Target, the CDI immunity protein domain-containing protein from Bacilli: MNRKYELQERKEDIDHLMSIYFDFINGTYLEVALKCFAAREGYGQEIIFAFFHSDLDDFDSAHLPRPLDDKHVLIELGYPAVEIEQLAFLDFKTFYHYLEENVKKEVEINPEKTRLNDLLAEVKCSLYDRAF

Starting minibinder: RKRSPFSSISPEDWKKFAEGVASVIEELLAQGATPDTEVTSKRGRTWTLRQLFALLPRLLEKYEEALAAQ

Co-folded model of the target and the binder:
Amino acid sequence: MNRKYELQERKEDIDHLMSIYFDFINGTYLEVALKCFAAREGYGQEIIFAFFHSDLDDFDSAHLPRPLDDKHVLIELGYPAVEIEQLAFLDFKTFYHYLEENVKKEVEINPEKTRLNDLLAEVKCSLYDRAF
Amino acid sequence: RKRSPFSSISPEDWKKFAEGVASVIEELLAQGATPDTEVTSKRGRTWTLRQLFALLPRLLEKYEEALAAQ
Repeated sequence: MNRKYELQERKEDIDHLMSIYFDFINGTYLEVALKCFAAREGYGQEIIFAFFHSDLDDFDSAHLPRPLDDKHVLIELGYPAVEIEQLAFLDFKTFYHYLEENVKKEVEINPEKTRLNDLLAEVKCSLYDRAF
Repeated sequence: RKRSPFSSISPEDWKKFAEGVASVIEELLAQGATPDTEVTSKRGRTWTLRQLFALLPRLLEKYEEALAAQ
């Protein structure tokens, strides 16, 4: 079968995709990314993106292997880096755990970046809000 | 073997990504593209040749960094 997408469902495959994502946003872009996530808005760099439901229009949604609802985040590694796009759908708790582990590592490397912990707390409040 | 959530991307992954971008650049140049010539992904994302030329060295830099970290 000719596939337009490679859907990552195994933990090790999702770990790999998230490692790529954080390699792009860590450092200068991590604060901006966390601010976006606290607002349930996506963020990405060039070939790899995180999307929330509000980030996708009807055209984008029609080209996914499944719809992105308002309880999941879509991680996408795409063209032109890869011919077959790699996708992972993460519930908010899973996405937050990746963010938490990444922020812990970043703060260990750069202890002066304590603002990241404040932003992470804002993200937790946003993603765990039961108003949905 | 257990993977760390914070493990570095392998040099081979970065090389693969750079080769993908380079292949698109080569195809466009073979077609006589100019810096403003566009290619559109299946998802509707548009890239100009100029943007691809800016992207490629950044991926190669990540490749070199990954090699140095081994």

All structures and binding effects described here were predicted by computer, not measured in a laboratory.

## Variant 1: F6W, R43Q, L52F

In the starting binder, the first template, loop residue F6 packed against the target's E101, N102 and K105. Loop residue R43 formed salt bridges with target E76 and E85, and L52 in helix 2 rested on target P80.

The three edits gave a predicted loss and were dropped. No reliable pose emerged. Removing a positive charge beside acidic residues may have hurt, but so may either larger ring.

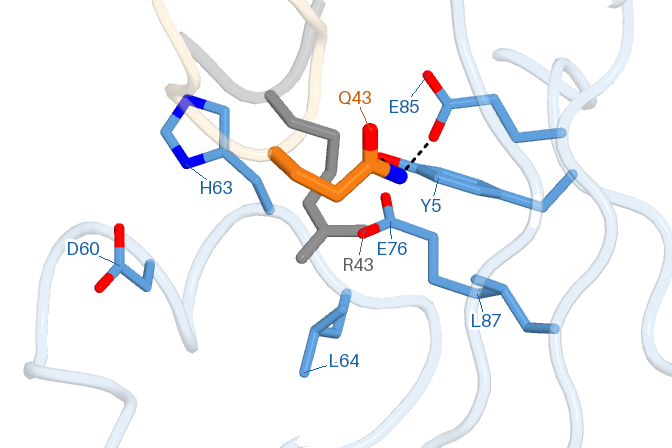
R43Q near target D60, E76 and E85, with the old side chain gray, the new one orange and target residues blue. Throughout, dashed lines are the polar contacts of just the one model drawn; the text follows the consensus of the predictions, so the two can differ.

## Variant 2: L52W

This edit enlarged only L52, the binder's helix 2 contact with target P80.

Computed binding went down, and the template stayed. The complex could not be modelled with confidence. Aromatic rings often stack well on proline, but this site probably lacked room for one.

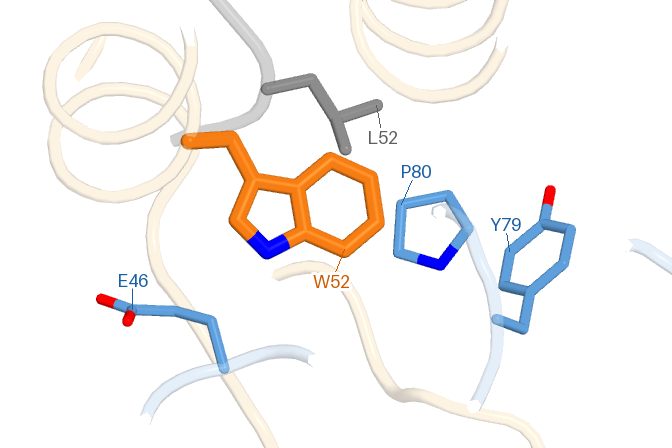
L52W with target E46, Y79 and P80.

## Variant 3: F6Q, R58K

The binder's F6 lay against target E101, N102 and K105, while R58 in helix 2 paired with target E46.

This variant was predicted to bind better and became the template. K58 kept the salt bridge, Q6 merely grazed target S19, and binder R43 gained packing on target E76. Glutamine may suit a polar surface better than phenylalanine, though neither edit was tested alone.

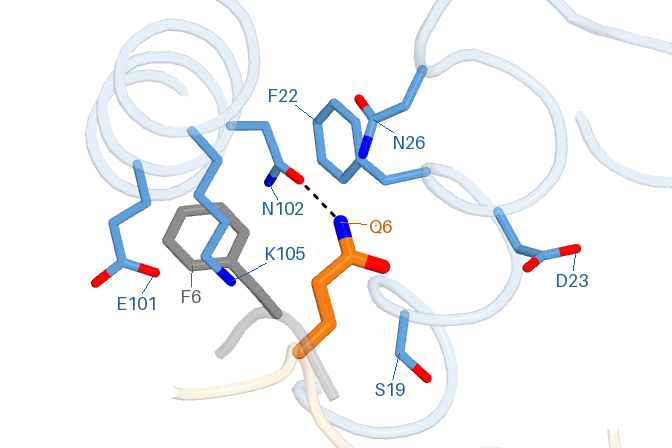
F6Q with target S19, E101, N102 and K105.

## Variant 4: K62Y

The binder's K62, in helix 2, made a salt bridge with target D23 and packed on target F24.

The predicted effect was negative, so lysine stayed. Y62 lost the salt bridge and hardly reached F24. Lysine probably fits because it offers both a charged tip for the aspartate and a hydrocarbon stem for the ring.

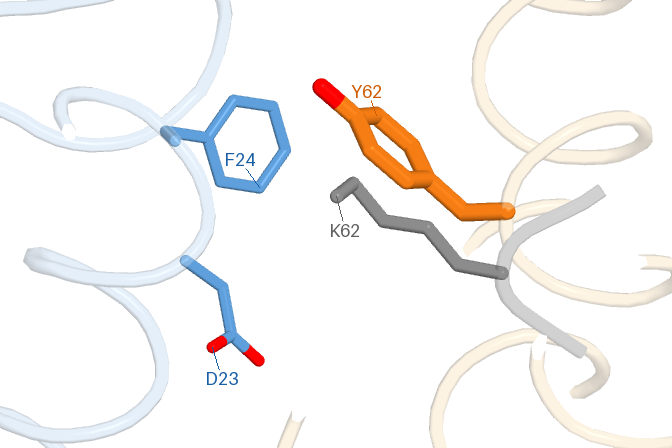
K62Y beside target D23 and F24.

## Variant 5: S8N, I9V, K42E

All three binder positions lay in loops. S8 brushed target H16, I9 packed on target S19, I20 and D23, and K42 lightly touched target F59, H63 and E83.

Computed binding was essentially unchanged, and the edits were not kept. N8 made only faint contacts, V9 no longer reached D23, and E42 packed on target K4. Binder S7 gained a hydrogen bond to D23, so small gains and losses may have cancelled.

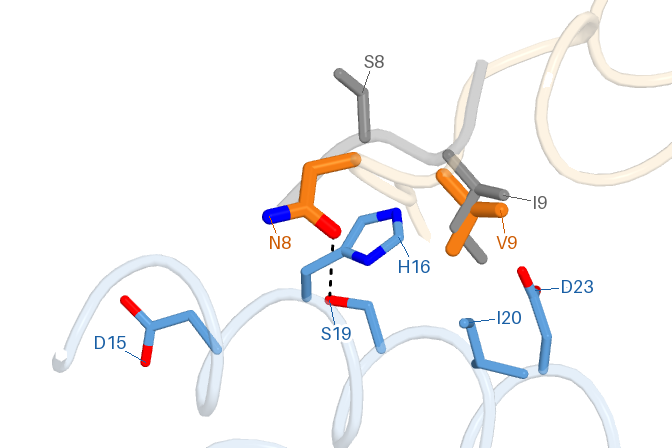
I9V and S8N with target H16, S19, I20 and D23.

## Variant 6: L59R

L59, in the binder's helix 2, only just touched target F24 and I47.

The edit brought a large predicted loss and was discarded. There was no trustworthy pose to inspect. A charge may be costly beside these hydrophobic residues, or the leucine may support the binder's own fold.

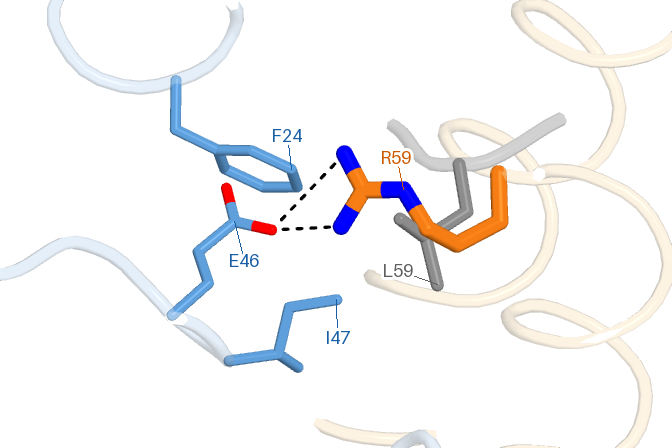
L59R near target F24, E46 and I47.

## Variant 7: S7G, L55I, L59Q

The binder's loop residue S7 grazed target S19. In helix 2, L55 packed on target E46, I47 and P80, and L59 skimmed target F24 and I47.

Computed binding fell sharply, leaving the template in place. Again no pose was dependable. A polar residue at 59 echoed variant 6, but glycine's flexibility or isoleucine's branching could also have contributed.

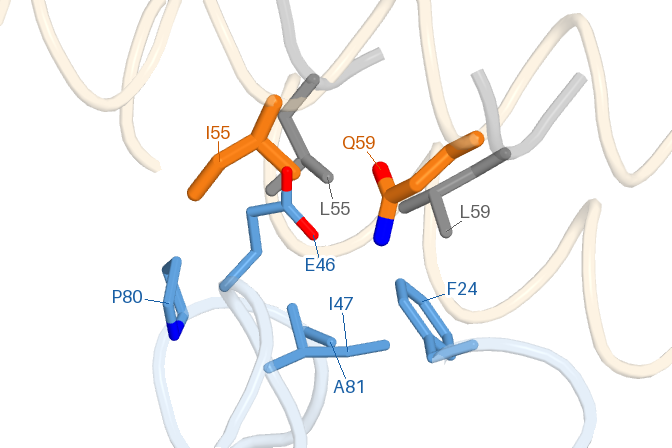
L55I and L59Q with target F24, E46, I47 and P80.

## Variant 8: R1S, G20N

The binder's R1 had no lasting target contact, and G20 in helix 1 barely met target P80 and A81.

The pair produced a large predicted gain and was carried forward. S1 still made no steady contact, whereas N20 packed on A81 and hydrogen-bonded to its backbone. Binder R43 also gained contacts with target D60. N20 was the likelier cause, although it was not tested alone: asparagine can fill space left by glycine, satisfy an exposed backbone group and perhaps stiffen the helix.

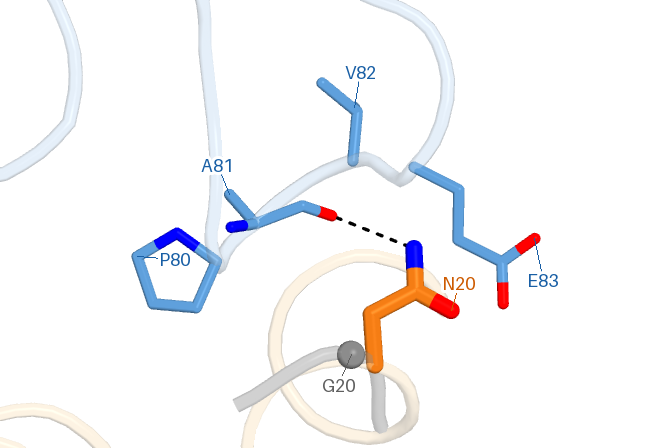
G20N beside target P80, A81 and V82.

## Variant 9: K42R

The binder's loop residue K42 made only glancing contact with target F59 and H63.

Computed binding went up, and R42 joined the template. It packed on target R3, bringing like charges together, while binder R43 lost its hydrogen bond to the backbone of target D60. Arginines can stack, but these contacts did not clearly explain the gain.

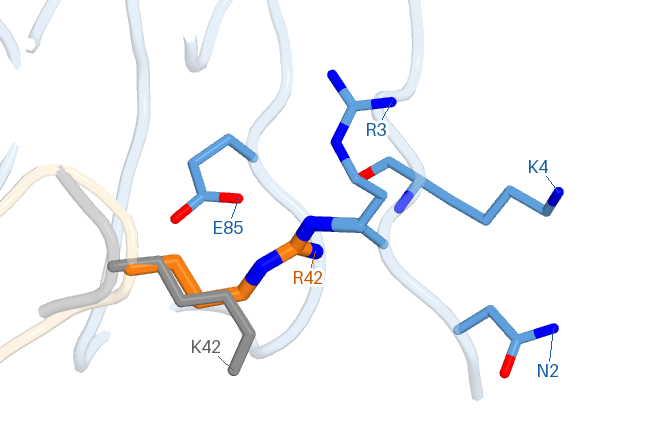
K42R with target R3, K4 and E85.

## Variant 10: S8N, S10T, F17M

In the binder's first loop, S8 brushed target H16 and S19, and S10 had no steady partner. F17 in helix 1 packed on target I20, L77, A81 and V82.

The predicted effect was positive, and all three edits entered the template. N8 hydrogen-bonded to S19 and the backbone of target D15, T10 stayed uninvolved, and M17 retained L77 and A81. Binder R45 gained a salt bridge with target E76. The new polar bonds or methionine's flexibility may have helped. S8N had formed no such bonds in variant 5, so its role seemed to depend on context.

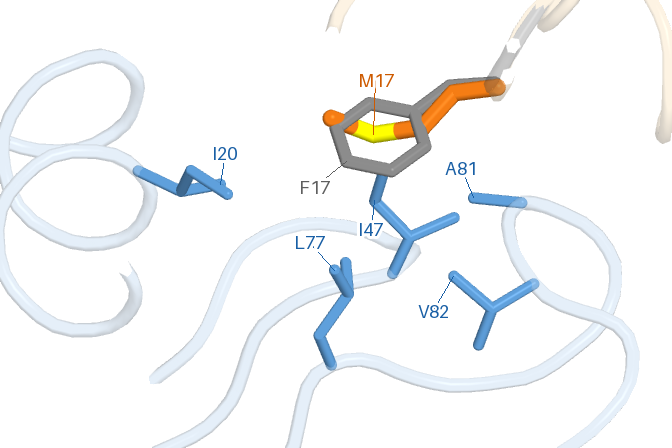
F17M with target I20, L77, A81 and V82.

## Variant 11: R42P, L55V

In this template, binder R42 lightly touched several target residues, including K4 and E83 to E85. Binder L55 packed on target I47 and P80.

The variant was predicted to bind far worse and was set aside. P42 packed on target Y79, and V55 traded leucine's partners for target E46. Valine was probably too short for the hydrophobic patch, and proline may have distorted the loop, as binder R43 lost its packing on target D60.

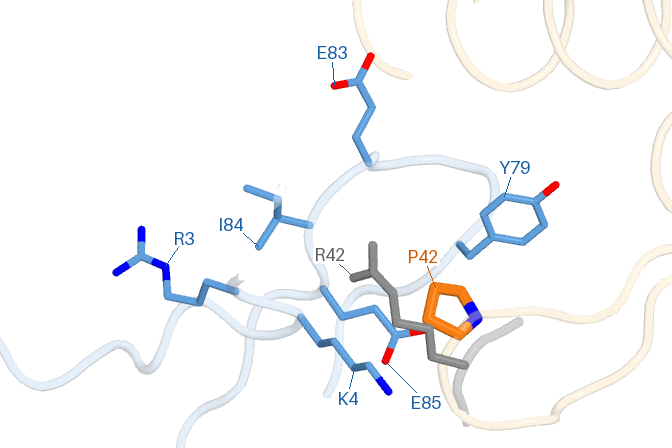
R42P with target K4, Y79, E83 and E85.

## Variant 12: V24I, S41W, L55I

The binder's V24 in helix 1 and S41 in strand 1 both packed on target Y79, while L55 covered target I47 and P80.

A large predicted loss followed, and none of the edits was kept. I24 additionally reached P80 and W41 reached target E85, but I55 shifted to target E46. Binder R43 lost its packing on target D60, L64 and E76. The tryptophan may have displaced that arginine, and isoleucine, like valine, seemed a poor substitute for L55.

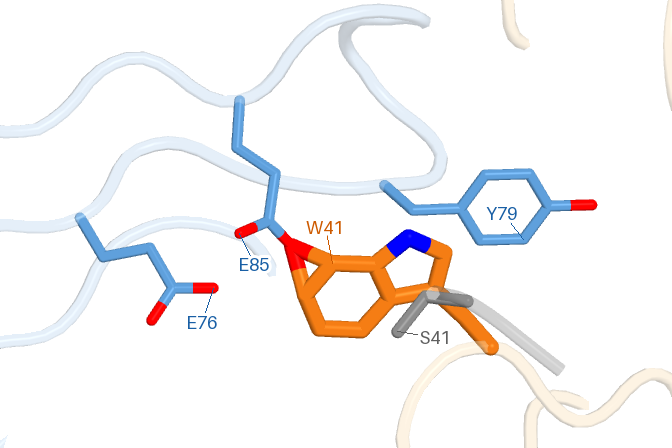
S41W with target E76, Y79 and E85.

## Variant 13: R42D, L55F

These edits reversed the charge of binder R42, loosely placed near target K4 and E83 to E85, and enlarged binder L55, which lay on target I47 and P80.

Computed binding went down, so the template held. D42 barely touched the target's N-terminus and F59. F55 packed on target F24, E46 and I47 but left P80, as the other modelled replacements for L55 had. That lost contact may have mattered, although the aspartate could share the blame.

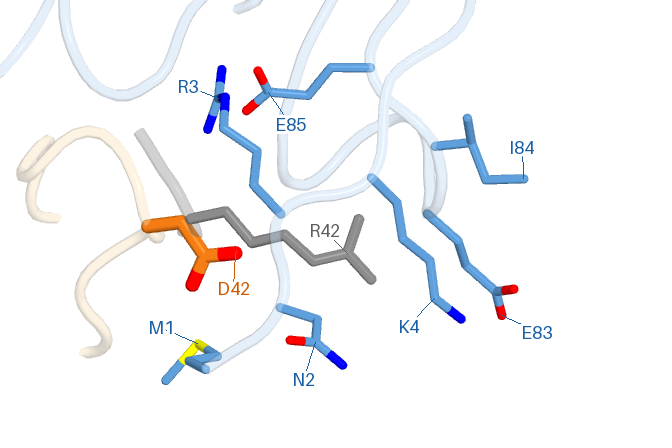
R42D with target M1, N2, R3 and K4.

## Variant 14: N8F, V24F

Binder N8 hydrogen-bonded to target S19 and the backbone of target D15, and binder V24 packed on target Y79.

The predicted effect was strongly negative, and both edits were dropped. F8 only skimmed target H16 and S19, while the binder's new F24 touched Y79 and P80. Phenylalanine's ring could not replace asparagine's hydrogen bonds, and new backbone bonds from binder S7 and I9 evidently did not compensate. Crowding at position 24 was also possible.

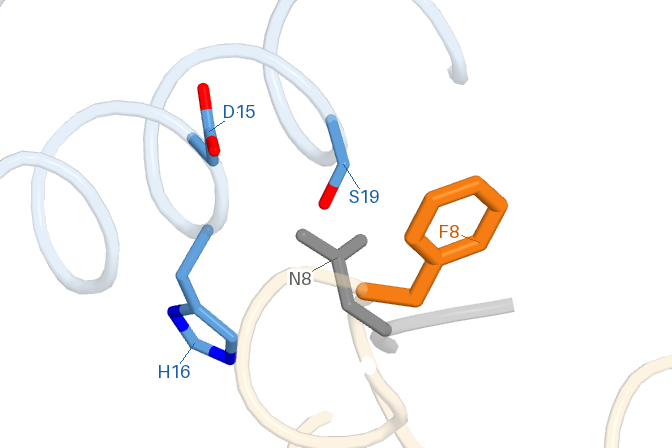
N8F with target D15, H16 and S19.

## Variant 15: M17V, V21Y

In the binder's helix 1, M17 packed on target L77 and A81, and V21 on target P80.

Computed binding dropped steeply, and the template was retained. V17 no longer reached L77. Y21 spread over target I47, P80 and A81, while binder N20 switched its hydrogen bond from the backbone of P80 to that of A81. Valine may have left a gap, and tyrosine may have shifted the helix.

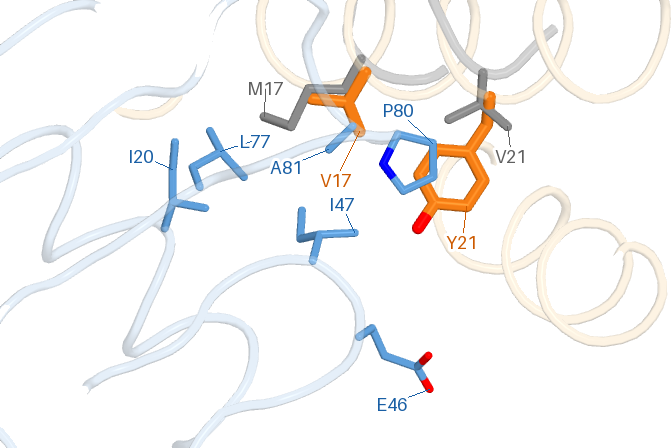
M17V and V21Y with target I47, L77, P80 and A81.

## Variant 16: V21Y, R43Y

Binder V21 sat on target P80. Binder R43 formed salt bridges with target D60 and E76 and also packed on target L64 and E85.

This pair was predicted to bind much worse and was not adopted. No credible pose was found. Tyrosine at 43 removed the charge facing an acidic cluster, and tyrosine at 21 may again have been too bulky.

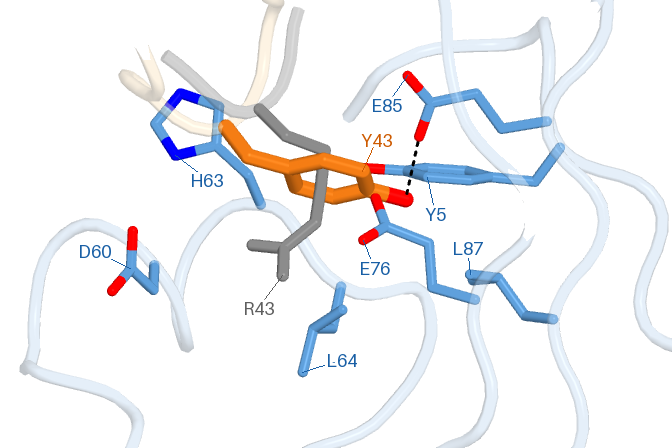
R43Y with target D60, L64, E76 and E85.

## What the predictions favored

The best design was variant 10, which carried R1S, F6Q, S8N, S10T, F17M, G20N, K42R and R58K. It had a confidently modelled interface and was predicted to bind far better than the start.

Final sequence: SKRSPQSNITPEDWKKMAENVASVIEELLAQGATPDTEVTSRRGRTWTLRQLFALLPKLLEKYEEALAAQ

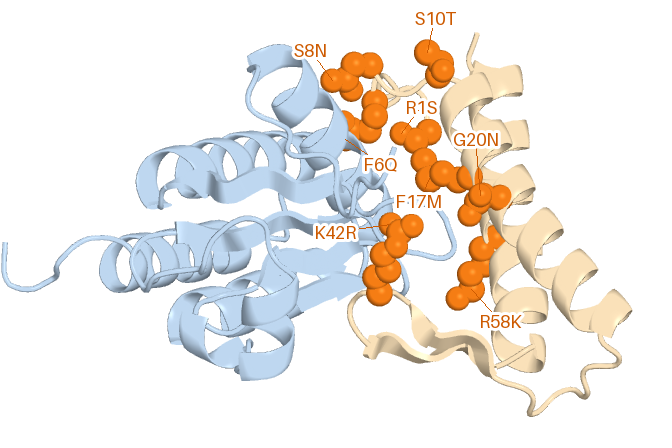
The whole final complex, with the target pale blue, the binder pale orange and side chains that differ from the start as orange spheres.

Around the target's Y79 to V82 loop and nearby I47 and L77, the predictions favored moderately sized hydrophobic binder residues: M17, V21, V24, L52 and L55, with L59 at the edge. Binder W47 also packed there, and W14 lay on target D23 and F24, though neither was varied. Asparagines at binder positions 8 and 20 supplied hydrogen bonds to the target's backbone.

The target's acidic residues were matched by positive binder side chains: R43 for D60 and E76, R45 for E76, K58 for E46 and K62 for D23. Arginine was also preferred to lysine at 42, for unclear reasons.

The predictions argued against removing the charge at binder position 43 or 62, making 59 polar, shortening 17 to valine, replacing L55, or putting aromatic rings at 8, 21, 24, 41 or 52. Only the warnings at 52, 59 and 62 rested on single edits, so the others were less certain.